Nanobody substitutions against a Nitrosopumilales rubrerythrin domain

The target was a rubrerythrin diiron-binding domain-containing protein from Nitrosopumilales.

Target sequence: MPERTLGDNPYNVVHQLTKTLEFLSRVDKYIEDAAKTNNAKFEEMWKIIKTDREKHASLLKEFLVTEMKENRF

Starting nanobody, numbered sequentially along the chain: QVQLAESGGGLVQPGGSLRLSCSASGGSSDFVIMGWYRQAPGKQRELVASIILKGSGDTNYADSVKGRFTISRDNVEKRVYLEMNNLKPEDTAVYYCNAISGYGSYWGQGTQVTVSS

All structures and binding effects described here were predicted by computation, and none was measured in a laboratory.

Mutant 1. G102->Y and S105->E, both in CDR3, were together expected to reduce affinity. In the starting nanobody, G102 only grazed target L6, Y11 and V14, while S105 lay against target F73 and shared a backbone hydrogen bond with target R4. The mutant could not be placed reliably on the target, so neither the added ring nor the added charge could be singled out.

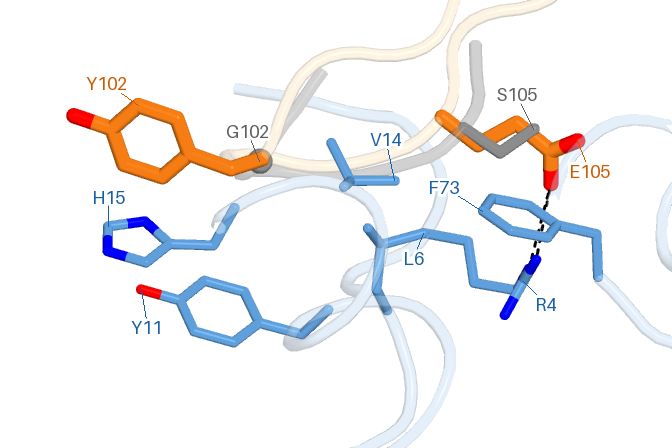
G102->Y and S105->E near target R4, Y11, V14 and F73, with old side chains in gray, new ones in orange and target residues in blue. Dashes in these pictures mark polar contacts in a single prediction; a bond that most other predictions lack is treated as absent in the text.

Mutant 2. G102->K alone gave a better predicted binder. Where glycine had offered no side chain, lysine packed against Y11 and H15 on a target helix. Its long, flexible carbon chain probably covered these rings while leaving the charged tip exposed to water. This mutant became the parent.

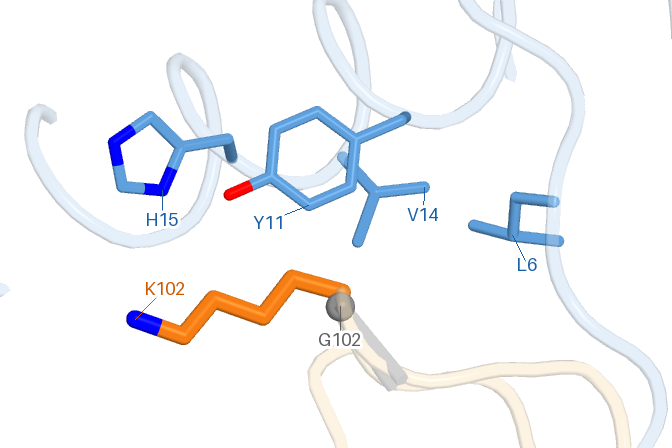
G102->K with target L6, Y11, V14 and H15.

Mutant 3. I100->F in CDR3 was expected to reduce affinity greatly. The parent's isoleucine sat against a hydrophobic cluster of target V14, M68 and F73. Phenylalanine kept M68 and F73 and reached target L6, but lost V14. Both side chains are nonpolar, which suggested a problem of shape, with the broad, rigid ring fitting less well than the branched chain. The substitution was dropped.

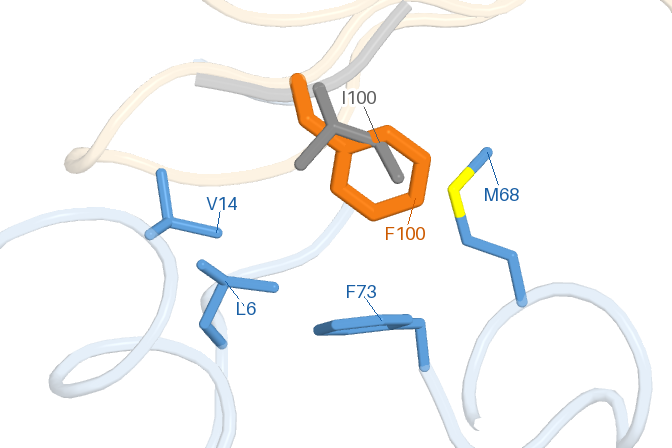
I100->F with target L6, V14, M68 and F73.

Mutant 4. Y103->W in CDR3 was expected to enhance affinity. Tyrosine had only brushed R4, T5 and L6 in the target's N-terminal loop. Tryptophan packed on target P2 and R4, and its backbone formed two hydrogen bonds with target T5, one of them to the T5 backbone. The larger ring probably helped seat the two loops together, outweighing the loss of the bond between binder S105 and target R4. The new parent carried K102 and W103.

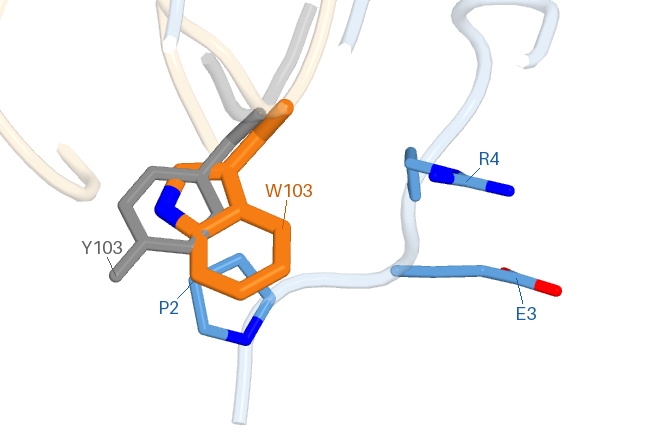
Y103->W with target P2, E3 and R4.

Mutant 5. I33->W in CDR1 produced a far poorer predicted binder. Isoleucine had rested on L64 and M68, two hydrophobic residues one turn apart on a target helix. With tryptophan, no dependable model of the complex emerged. The large ring may have had too little room, though there were no new contacts to test that explanation. I33 was retained.

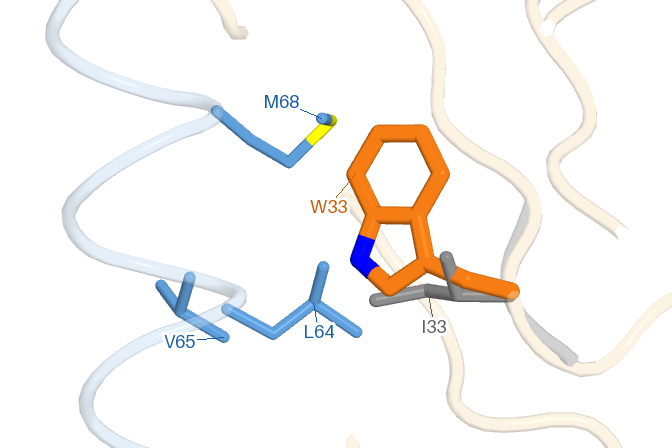
I33->W with target L64, V65 and M68.

Mutant 6. L53->I in CDR2, combined with S101->R in CDR3, was expected to reduce affinity. Neither residue at position 53 held a steady contact with the target, and R101 skimmed target L6 and V14 just as serine had. Nearby, binder W103 lost its packing on target P2 and both hydrogen bonds to T5, while the bond from binder S105 to target R4 returned. The pair thus undid much of what tryptophan had added, and the parent was kept.

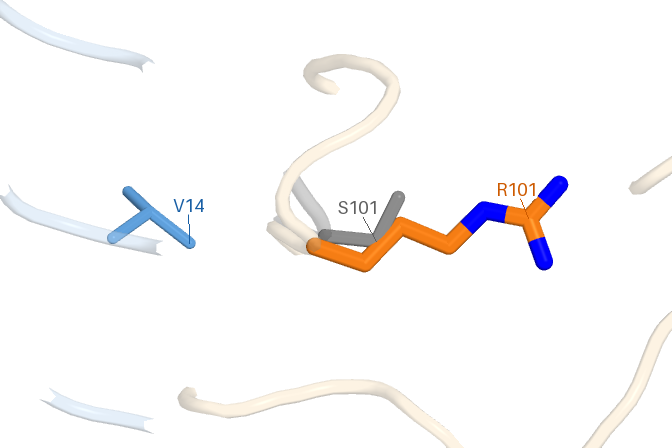
S101->R with target V14.

Mutant 7. K54->M in CDR2, together with S101->R, made a poorer predicted binder. Methionine preserved the lysine's packing on target T18 and L21 and also reached E22. R101 again made only glancing contact with target L6 and V14, and binder W103 again let go of target P2 and T5 as the S105 bond to target R4 reappeared. The repeated pattern cast suspicion on the shared arginine without isolating it. Neither substitution was carried forward.

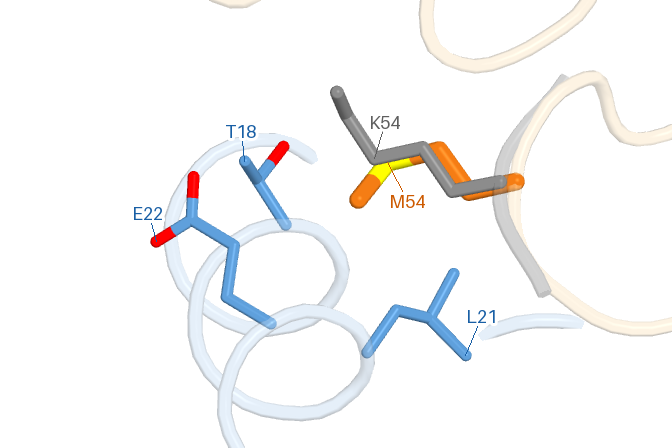
K54->M with target T18, L21 and E22.

Mutant 8. The two charge reversals K54->E and K102->E were expected to reduce affinity. E54 stayed on target L21 but lost T18. E102 kept the packing on target Y11 and H15 and added a hydrogen bond to H15, while binder W103 lost target P2 and one bond to T5. An acid at position 54 might have been unfavorable near target E22, but the two effects could not be separated. Both lysines stayed.

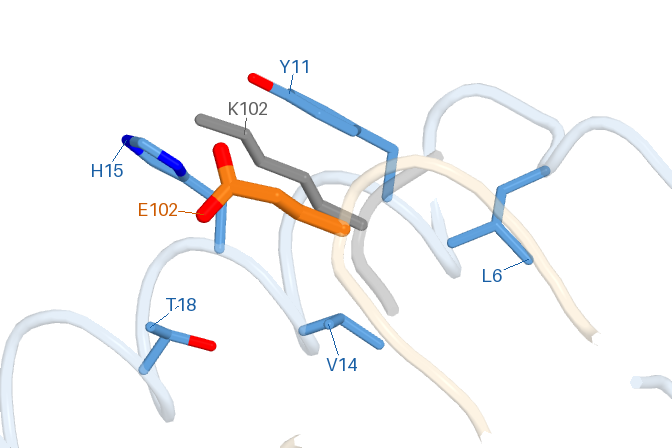
K102->E with target L6, Y11, V14, H15 and T18.

Mutant 9. I100->V was expected to reduce affinity sharply. Valine, one carbon smaller than isoleucine, still touched target V14 and F73 but no longer reached M68. Binder W103 also lost its hold on target P2 and T5, and S105 regained its bond to target R4. Taken with the phenylalanine result, this suggested that the site needed a close fit, with little tolerance for a smaller or larger residue. The parent kept I100.

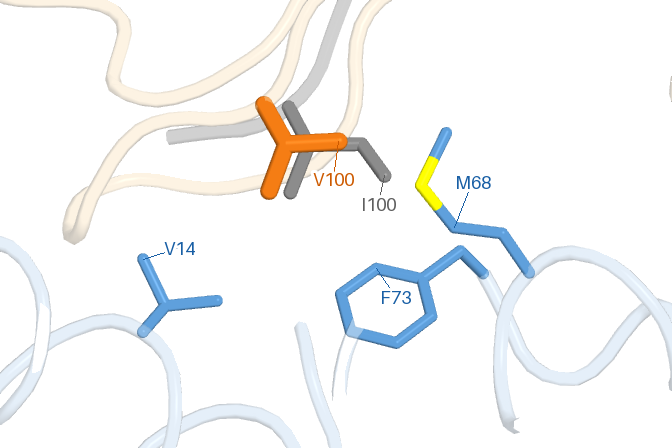
I100->V with target V14, M68 and F73.

Mutant 10. K54->R with the reversion W103->Y gave a poorer predicted binder. Arginine preserved the positive charge and the contact with target L21, but lost T18. Tyrosine had no lasting target contact, giving up the packing on P2 and R4 and the bonds to T5, although binder S105 bonded to target R4 again. The result agreed with the preference for tryptophan in mutant 4 and left the arginine's share unknown. Both substitutions were discarded.

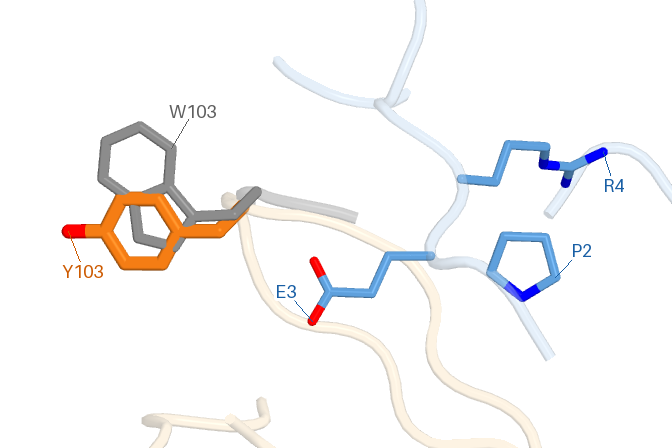
W103->Y with target P2, E3 and R4.

Mutant 11. K54->M on its own was expected to leave affinity about unchanged. Like lysine, methionine laid a long, unbranched chain across target T18 and L21, and it added a contact with E22. A positive charge therefore seemed dispensable here if the packing was preserved. The result also made S101->R the likelier source of the decline in mutant 7. With no clear gain, K54 remained.

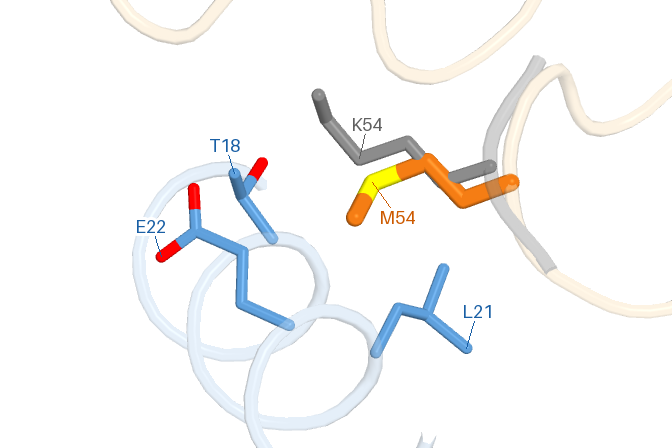
K54->M with target T18, L21 and E22.

Mutant 12. L53->I alone was about as good a predicted binder as the parent. Neither isomer engaged the target steadily, and the loss of packing between binder D58 and target K61 had little apparent cost. Both partners of S101->R had now proved roughly neutral by themselves, pointing to the arginine in mutants 6 and 7. Its bulk and charge may have unsettled CDR3 beside nonpolar target L6 and V14. The parent was unchanged.

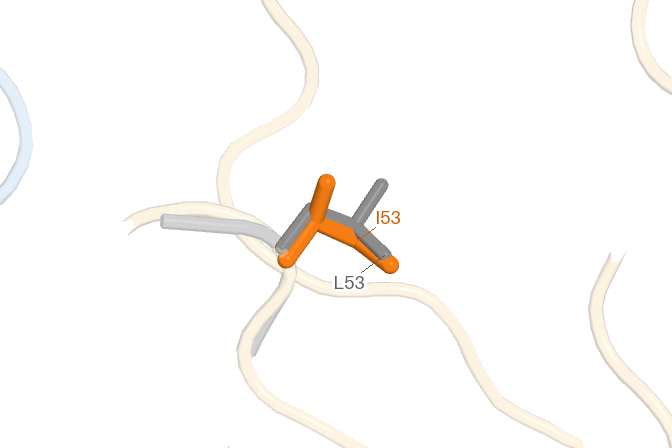
L53->I, with no target residue close enough to be drawn.

Mutant 13. G104->Y in CDR3 was expected to reduce affinity. Glycine had lightly touched target T5 and L6, whereas tyrosine packed on E3, R4 and T5. Backbone hydrogen bonds appeared from binder W103 to target L6 and from binder S105 to target R4, but W103 lost target P2 and both bonds to T5. The added ring seemed to push the two loops into a less favorable pairing, despite the new contacts. G104 was kept.

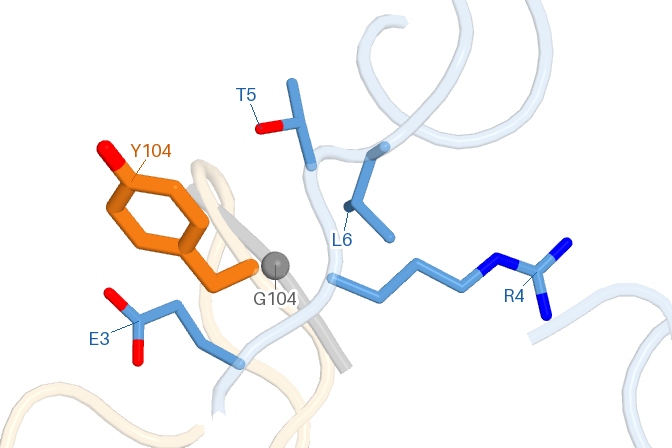
G104->Y with target E3, R4, T5 and L6.

Mutant 14. I100->L yielded a poorer predicted binder. Leucine matches isoleucine in size but branches one carbon farther from the backbone, and it kept target M68 and F73 while losing V14. Of the four residues examined here, only isoleucine touched all three, which probably explained its advantage. It stayed in the parent.

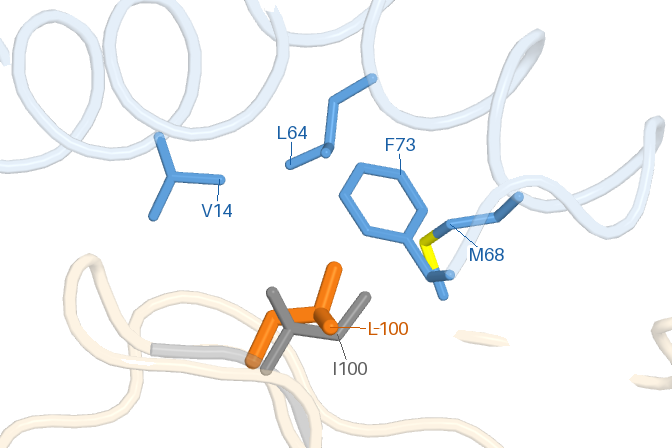
I100->L with target V14, L64, M68 and F73.

Mutant 15. S28->T in CDR1 and G57->P in CDR2 were jointly expected to enhance affinity. Neither position made a steady target contact before or after, so their contacts did not explain the gain. Proline restricts a backbone that glycine leaves flexible and may have steadied CDR2, but neither substitution was tried alone. Both were carried into the new parent.

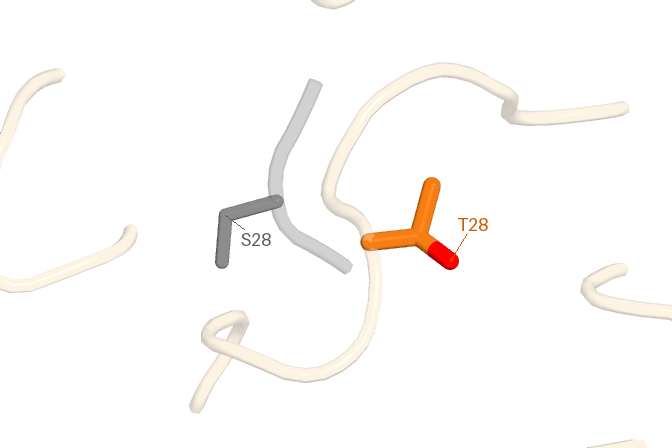
S28->T, with the old binder laid onto the new pose and no target residue close enough to be drawn.

Mutant 16. S105->R in CDR3 was expected to reduce affinity. Arginine kept the serine's packing on target F73 and added a hydrogen bond to that residue's backbone, so the contacts offered no clear reason for the decline. Confining a long, charged side chain may have cost more than the bond returned. S105 was retained.

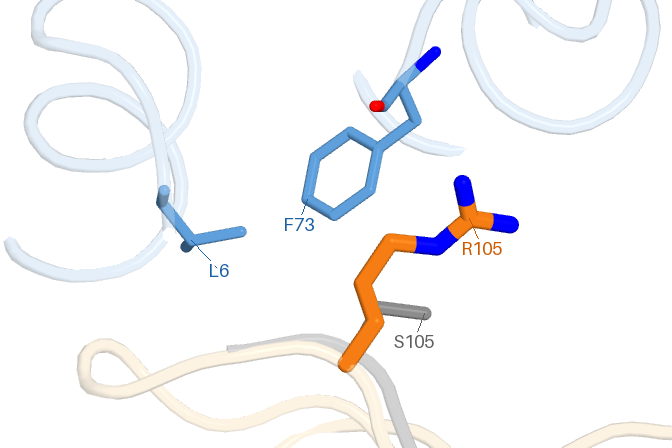
S105->R with target L6 and F73.

The best design overall was mutant 15, carrying S28->T, G57->P, G102->K and Y103->W. It was a far better predicted binder than the starting nanobody, and its interface was modelled with confidence.

Final nanobody: QVQLAESGGGLVQPGGSLRLSCSASGGTSDFVIMGWYRQAPGKQRELVASIILKGSPDTNYADSVKGRFTISRDNVEKRVYLEMNNLKPEDTAVYYCNAISKWGSYWGQGTQVTVSS

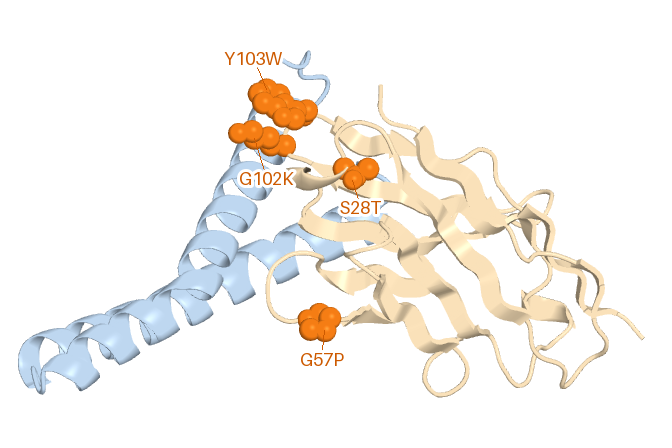
The whole final complex, with the target in pale blue, the binder in pale orange and the side chains that differ from the start as orange spheres.

For this target, the predictions favored closely fitted aliphatic side chains on the hydrophobic helix faces. Binder I100 bridged target V14, M68 and F73, binder I33 covered target L64 and M68, and binder V32 met target L17. In CDR3, they favored the long chain of K102 across target Y11 and H15, and the large ring of W103 on target P2 and R4 with its backbone bonded to T5. Small residues were preferred around these, at binder positions 101, 104 and 105.

Position 54 accepted a long, unbranched lysine or methionine over target T18 and L21, and in the final model K54 also formed a salt bridge with target E22. T28 and P57 were favored as a pair, away from direct contact.

Several positions that were never varied completed the interface. In the binder framework, Y37 packed on target M68 and hydrogen-bonded to its backbone, and L47 lay against target M68 and K69. Binder N60 touched target V65 and bonded to K69, and the backbone of binder R45 bonded to target N71. In CDR2, I52 and D58 both packed on target K61, with D58 supplying a salt bridge.

The predictions argued against phenylalanine, valine or leucine at binder position 100, tryptophan at 33, tyrosine at 104, arginine at 105 and probably 101, and paired acids at 54 and 102. An extra contact or hydrogen bond was not enough to improve predicted affinity, particularly when it came with a loss of isoleucine's fit at position 100 or of W103's hold on the target's N-terminal loop.